Researcher: The target is 4a-hydroxytetrahydrobiopterin dehydratase from an Anaerolineaceae bacterium: MKDEMNGITEEKIDSNEILTISELEKRLEELPDWKIVHEDSMNKLMREYSFDNFSQVLDFTKLIKKFAAQEDHQPVLKSTWGRVNVYWWTHTLHGIQERDFCMAVESDKIYLKFRNEASIEG

The starting minibinder is: MSFEERIREALDNADAEALAELLLSREDRRRRYRFRDPDDDDYYYYIRIPPDDAGDPEAIELVYEPIDAQ

The predicted pose of the binder on its target:
């Protein structure tokens, strides 16, 4: 029991690192709708999601914020009529880590579910 | 109602035309009006219509940024 607690604490401390360019390129191959943008002197993951109206934009924004709060990892969301740009990066690291790709994957799942439900309700 | 309260009401109703009217009624339309998100203590948001697109609800820009992102 003591070894498991010590191993968990020590072995997981350094998993919070910025990905190398090679790691970024490999992970990005799995997420074809996402791209790396360079803003404010740091790399960020970005995807634009499309919607049919402003109501859907606001509803999706709320779902992403709720998800982010559950994970304690907040994005920047730039919304306009019919579109939401979601930006994931790790603010304290000034770059992208594996966790940011995980957040992007879950964002896509939320979007697919949202779009399926919106089309049924329409 | 205050300006902030009117913005929140228009957002709650997804009323892009009401938002555009409210944003155009301000003396300094270039100013970003920043509000705390009443539903989420971790965010503030700002909203504006870019000056060149005045009156077009499709040009509304709404941005949520984490408060602790400093």
């Amino acid at each position: 029991m003591k070894d498991e607690m010590n191993g968990i604490t020590e072995e997981k401390i350094d998993s919070n690192e910025i990905l190398t360019i090679s790691e970024l390129e490999k992970r990005l191959e799995e997420l074809p709708d996402w791209k790396i943008v360079h803003e404010d002197s740091m790399n960020k993951l970005m995807r634009e999601y499309s919607f049919d109206n402003f109501s859907q934009v606001l509803d999706f924004t709320k779902l992403i914020k709720k998800f982010a709060a559950q994970e304690d990892h907040q994005p920047v969301l730039k919304s306009t009529w019919g579109r939401v740009n979601v930006y994931w990066w790790t603010h304290t690291l000034h770059g992208i880590q594996e966790r940011d790709f995980c957040m992007a994957v879950e964002s896509d799942k939320i979007y697919l579910k949202f779009r399926n439900e919106a089309s049924i309700e329409g | 109602m205050s300006f902030e309260e009117r913005i929140r009401e228009a957002l709650d109703n997804a009323d892009a035309e009401a938002l555009a009217e409210l944003l155009l009624s301000r003396e300094d339309r270039r100013r970003r009006y920043r509000f705390r998100d009443p539903d989420d203590d971790d965010y503030y948001y700002y909203i504006r219509i870019p000056p060149d697109d005045a009156g077009d609800p499709e040009a509304i820009e709404l941005v949520y940024e984490p408060i602790d992102a400093q």

Modeller: All structures and binding outcomes here are computer predictions, not measurements.

Researcher: The first trial edits the binder with L11K and L62A. Leu11 rests against target Leu58, and Leu62 pairs backbones with target Ser79. Is an improvement predicted?

Modeller: No, a large step backward. No reliable bound arrangement emerges. Both edits remove a leucine, possibly costing hydrophobic packing, but their effects cannot be separated.

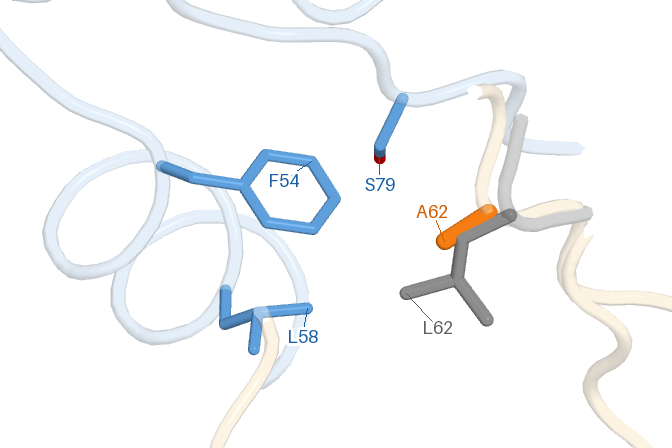
L62A near target Phe54, Leu58 and Ser79, with the old side chain gray, the new orange and the target blue. These views use one predicted model apiece and draw its polar contacts as dashes; the description keeps to bonds found in a majority of the models.

Researcher: Next come A16Y and Y64L. Ala16 touches target Phe54, while Tyr64 lies against target Thr61 and Lys65 and pairs backbones with Leu77. What happens to predicted strength?

Modeller: Nothing notable, so neither is kept. Tyr16 adds contact with target Trp81 and a hydrogen bond to Thr80, but binder Glu58 loses both partners. Leu64 retains the backbone pairing. Gains and losses may cancel.

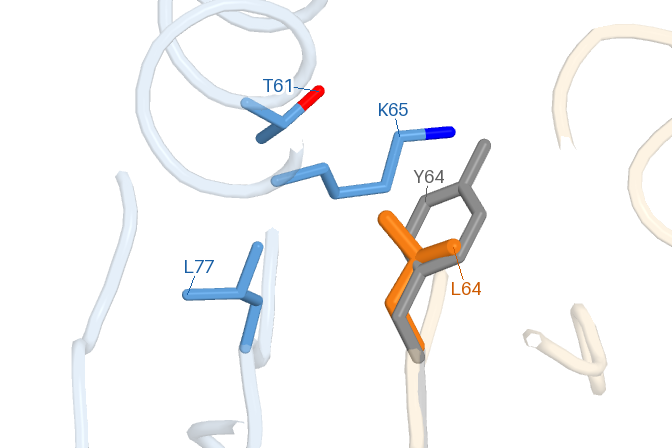
Y64L with target Thr61, Lys65 and Leu77.

Researcher: L62R alone replaces the leucine paired with target Ser79. Is that beneficial, detrimental or neutral?

Modeller: Strongly detrimental in the prediction, with no dependable docking. A long, charged side chain probably fits poorly near the target's hydrophobic Phe54 and Leu58.

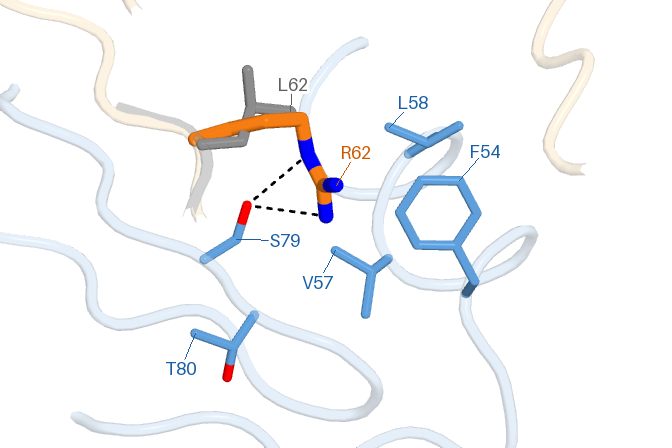
L62R with target Phe54, Val57, Leu58, Ser79 and Thr80.

Researcher: E58F comes with L62A. Glu58 touches target Trp81 and makes a backbone hydrogen bond with Thr80; Leu62 pairs with target Ser79. Does the prediction improve?

Modeller: No, it falls sharply, again without a credible complex. Leu62 is the shared suspect, though its alanine replacement is not isolated.

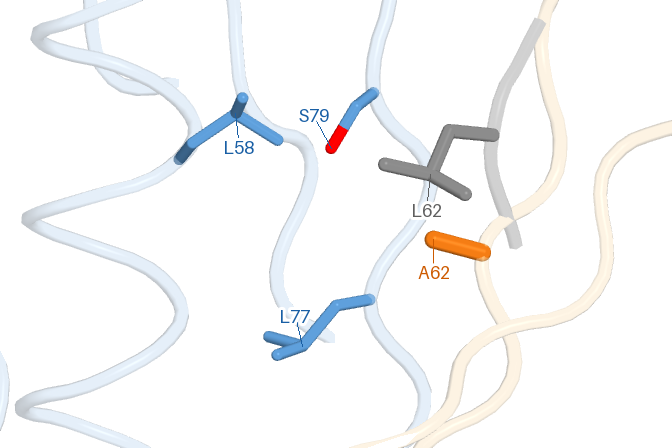
L62A with target Leu58, Leu77 and Ser79.

Researcher: L11A and A14I change the residues touching target Leu58 and Ser55, respectively. How does the modelled complex respond?

Modeller: It weakens. Ala11 has no lasting contact, Ile14 only grazes target Phe54 and Leu58, and binder Leu19 leaves Phe54. Added bulk at 14 apparently cannot replace the leucine.

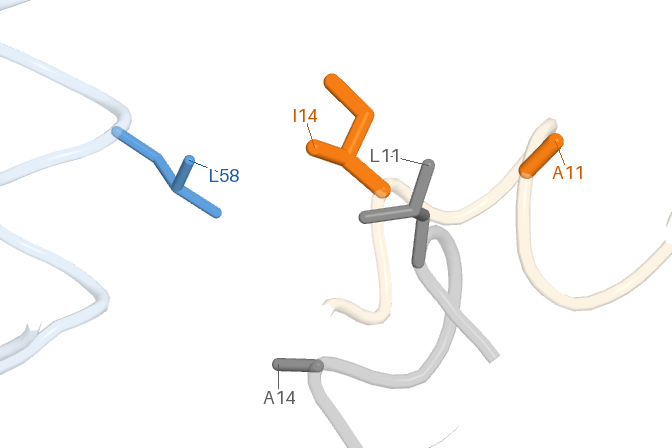
A14I and L11A near target Leu58, with the old binder laid onto the new pose.

Researcher: How would you label E58R with A69P? Glu58 meets target Thr80 and Trp81, and Ala69 touches target His91.

Modeller: Beneficial, by prediction, making this the best design so far. Both positions keep their partners, and binder Leu11 gains target Phe54. Arginine may suit the tryptophan ring, and proline may stiffen the tail, but neither can be credited alone.

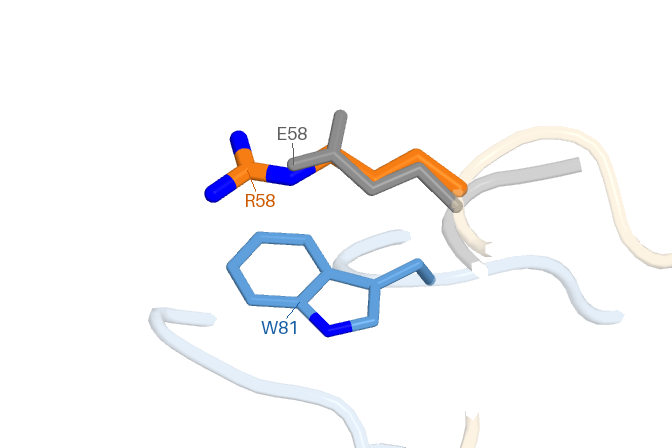
E58R beside target Trp81.

Researcher: I60Q changes a loop residue with a backbone hydrogen bond to target Thr80. Is it expected to beat the best design so far?

Modeller: No, it is a step backward. The bond survives, so the contacts don't explain the loss. Isoleucine's hydrophobic bulk may support the loop.

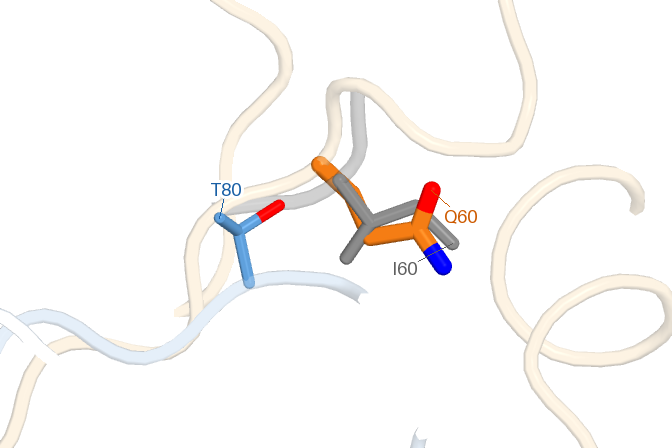
I60Q beside target Thr80.

Researcher: Y43K replaces a tyrosine lying against target Lys65 and Gln74. What does that do to predicted binding?

Modeller: It weakens it. Lys43 keeps only Gln74, and binder Leu11 and Tyr64 lose target Phe54 and Thr61, respectively. A positive charge near target Lys65 is plausibly unwelcome.

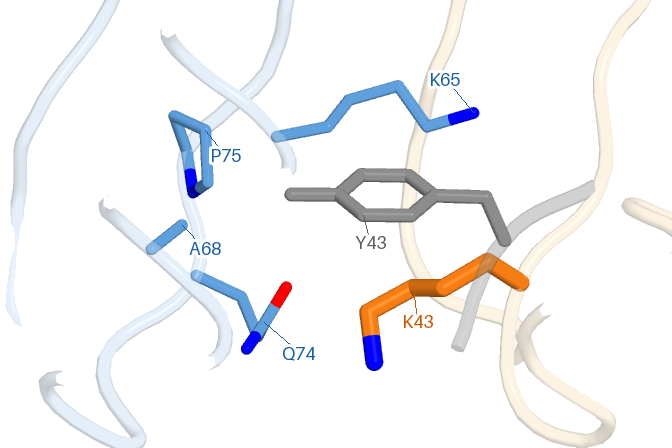
Y43K with target Lys65, Ala68, Gln74 and Pro75.

Researcher: Which label fits Y64G with P66N? Tyr64 meets target Thr61, Lys65 and Leu77, and Pro66 touches target Gln74.

Modeller: Detrimental, as modelled. Gly64 retains only the backbone pairing, Asn66 stays on Gln74, and the binder's tail lets go of target His91. Lost packing and added flexibility could both contribute.

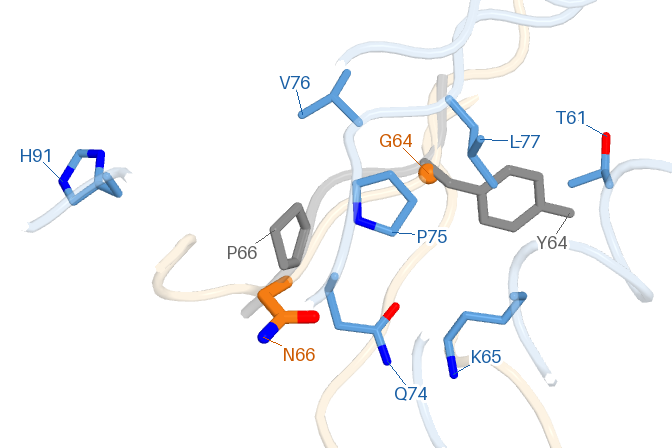
Y64G and P66N with target Thr61, Lys65, Gln74, Leu77 and His91.

Researcher: Y43M also replaces the tyrosine against target Lys65 and Gln74. Is it a predicted improvement?

Modeller: Yes, and it becomes the best design so far. Met43 keeps only Gln74, as lysine did, but binder Asp39 now forms a salt bridge with target Lys65. A flexible, uncharged side chain may let the acidic loop approach.

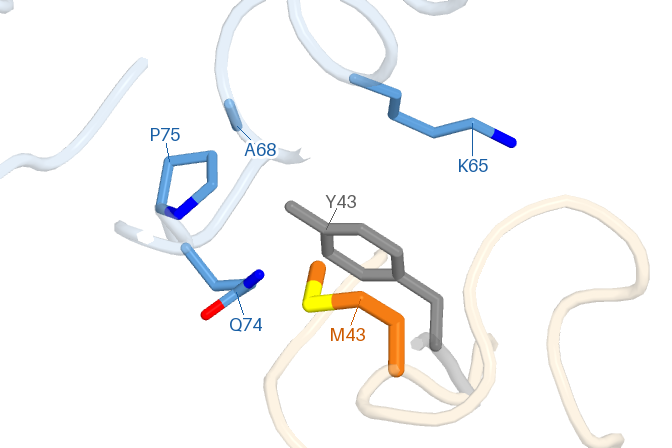
Y43M with target Lys65, Ala68, Gln74 and Pro75.

Researcher: L11E and A14F alter the contacts with target Leu58 and Ser55. What happens to computed strength?

Modeller: It drops greatly. Both new residues merely brush Leu58. Glutamate probably suits this greasy patch poorly, and phenylalanine may be too large.

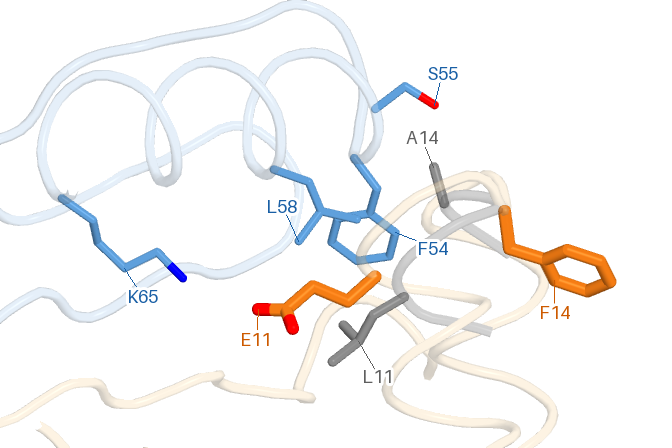
A14F and L11E with target Phe54, Ser55, Leu58 and Lys65.

Researcher: I60A shortens the residue whose backbone bonds with target Thr80. Beneficial, detrimental or neutral?

Modeller: Predicted to be very detrimental. Ala60 hardly reaches target Ser79 and Thr80, while binder Leu11 loses target Leu58 and binder Asp39 its salt bridge. This suggests the isoleucine helps position the wider interface.

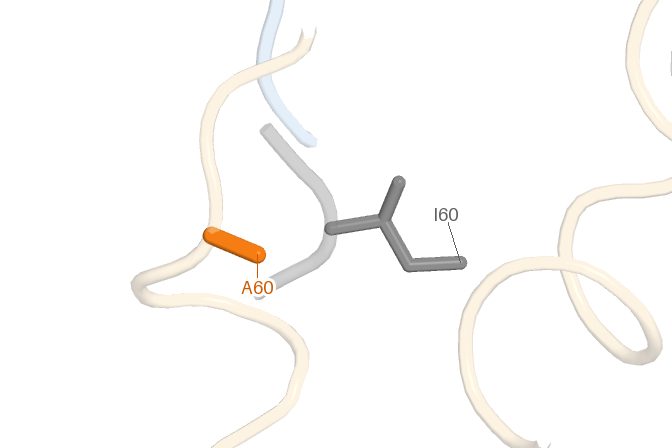
I60A, with no target residue close enough to be drawn.

Researcher: Now R36P and V63E. Arg36 has no consistent target contact, and Val63 lies against target Lys78. Do the predictions favor this pair?

Modeller: Yes, it becomes the best design so far. Pro36 makes no steady contact, and Glu63 stays against Lys78. Binder Tyr45 gains a hydrogen bond to target Lys65, and binder Glu65 meets target Val76. Complementary charge may help, though no salt bridge appears at Glu63 and proline could contribute.

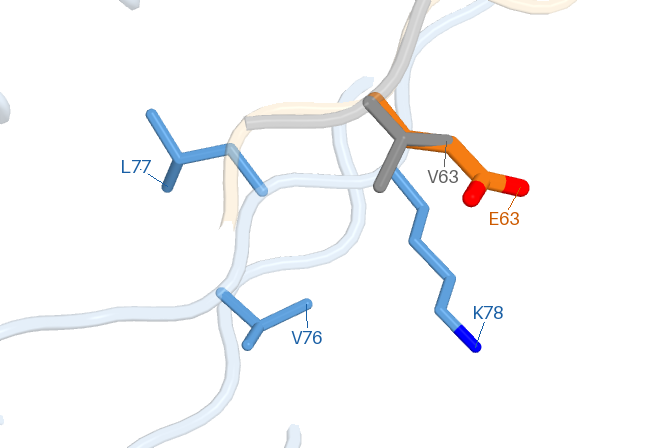
V63E with target Val76, Leu77 and Lys78.

Researcher: L62I swaps the leucine paired with target Ser79 for its isomer. What is the expected effect on strength?

Modeller: It weakens the complex, although Ile62 keeps the pairing and adds contact with target Phe54. Branching nearer the backbone may fit less comfortably.

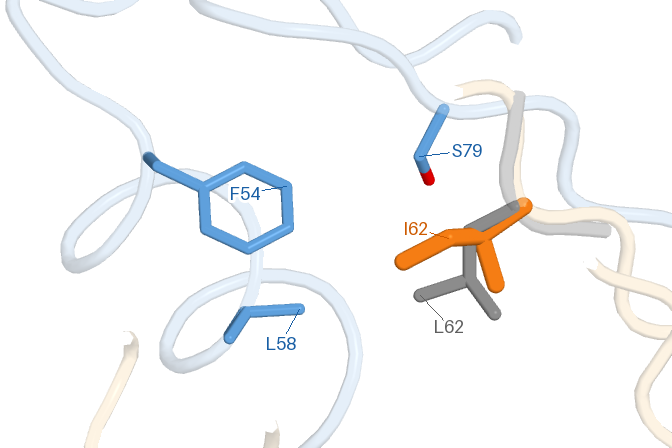
L62I with target Phe54, Leu58 and Ser79.

Researcher: Y64F removes the hydroxyl from a ring against target Lys65 and Leu77. Which label applies?

Modeller: Detrimental, in the prediction. Phe64 keeps those contacts and adds target Thr61, but binder Tyr45 and Glu65 lose their holds on target Lys65 and Val76. A subtle shift in seating may be responsible.

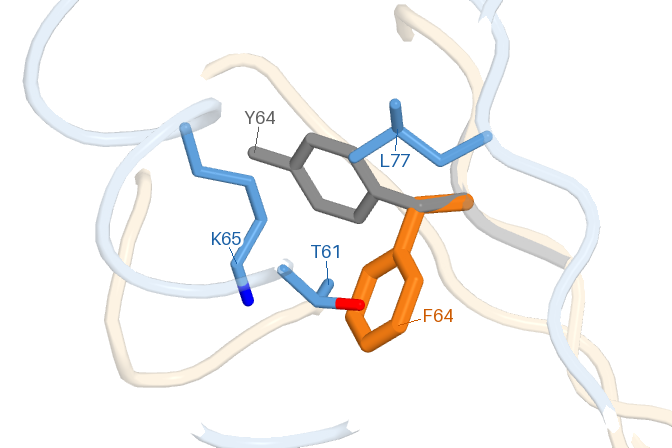
Y64F with target Thr61, Lys65 and Leu77.

Researcher: D37E comes with R58H. Asp37 forms a salt bridge with target Lys65, and Arg58 meets target Thr80 and Trp81. Is this modelled as better?

Modeller: No, far worse. Both positions keep their partners, though binder Tyr45 loses its bond to Lys65. The contacts don't explain so large a drop.

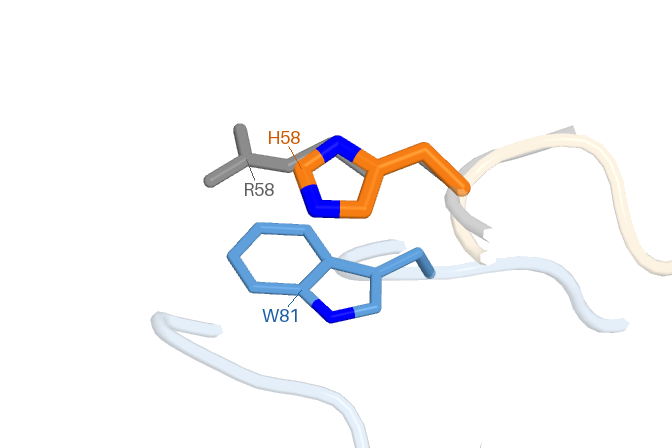
R58H beside target Trp81.

Researcher: What do D39A and D40T do to predicted strength? Asp39 has a salt bridge with target Lys65, and Asp40 skims target Gln74.

Modeller: Nothing notable, and they are not kept. Ala39 loses the bridge while Thr40 settles against Gln74. Either these offset each other or the bridge is dispensable.

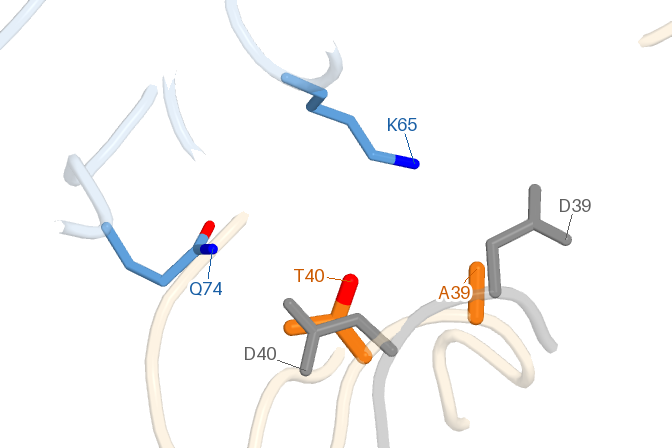
D40T and D39A with target Lys65 and Gln74.

Researcher: How would you label I60V with L62I, at the backbone links to target Thr80 and Ser79?

Modeller: Computed to be detrimental. Both links persist, and Ile62 again touches target Phe54. L62I alone already does worse, so valine's share is unclear.

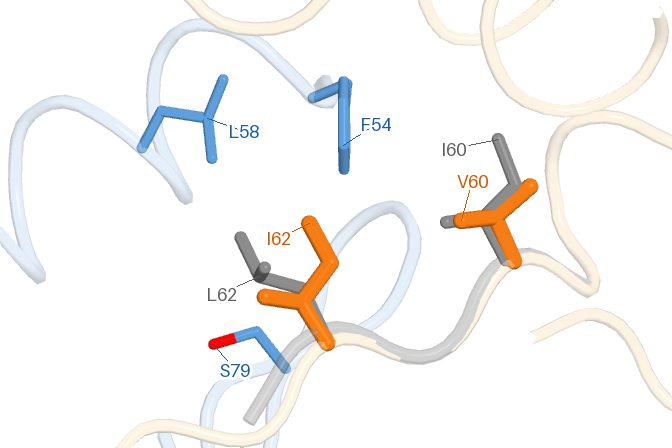
L62I and I60V with target Phe54, Leu58 and Ser79.

Researcher: E61D shortens a residue that only grazes target Ser79. Is an improvement predicted?

Modeller: No, a large step backward. Asp61 gains a hydrogen bond to target Thr80, but binder Arg58 loses its own, and binder Ala14 shifts from target Ser55 to Leu58. The new bond may pull the binder out of position.

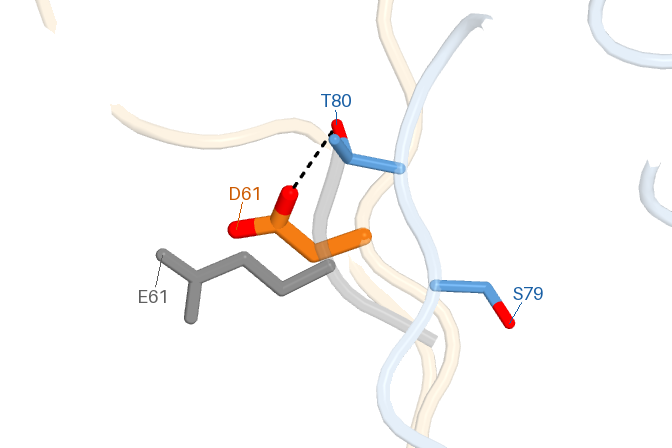
E61D with target Ser79 and Thr80.

Researcher: Which design is best overall?

Modeller: The one carrying R36P, Y43M, E58R, V63E and A69P, predicted to bind far better than the start, with a confidently modelled interface: MSFEERIREALDNADAEALAELLLSREDRRRRYRFPDPDDDDMYYYIRIPPDDAGDPRAIELEYEPIDPQ

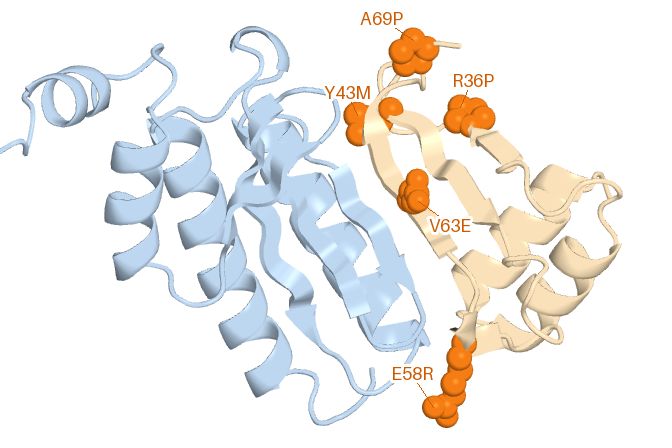
The final complex, with the target pale blue, the binder pale orange and the changed side chains as orange spheres.

Researcher: What does this target want from a binder?

Modeller: The predictions favor a strand paired with target Leu77 and Ser79, using leucine at binder 62 and tyrosine at 64, with Ile60 in the preceding loop and glutamate at 61. Beside it, binder Leu11, Ala16 and Leu19 cover the target's hydrophobic Phe54 and Leu58, with small Ala14 at target Ser55.

Around that core, they favor acidic or hydrogen-bonding partners for target Lys65, such as binder Asp37 and Tyr45, and uncharged methionine at 43. Binder Arg58 by target Trp81 and binder Glu63 by target Lys78 also appear suitable, though each arrives with a proline edit.

They disfavor charged or shortened side chains at binder 11 and 62, a small or polar residue at 60, and lysine at 43. Even conservative swaps along the strand can weaken predicted binding while adding a contact.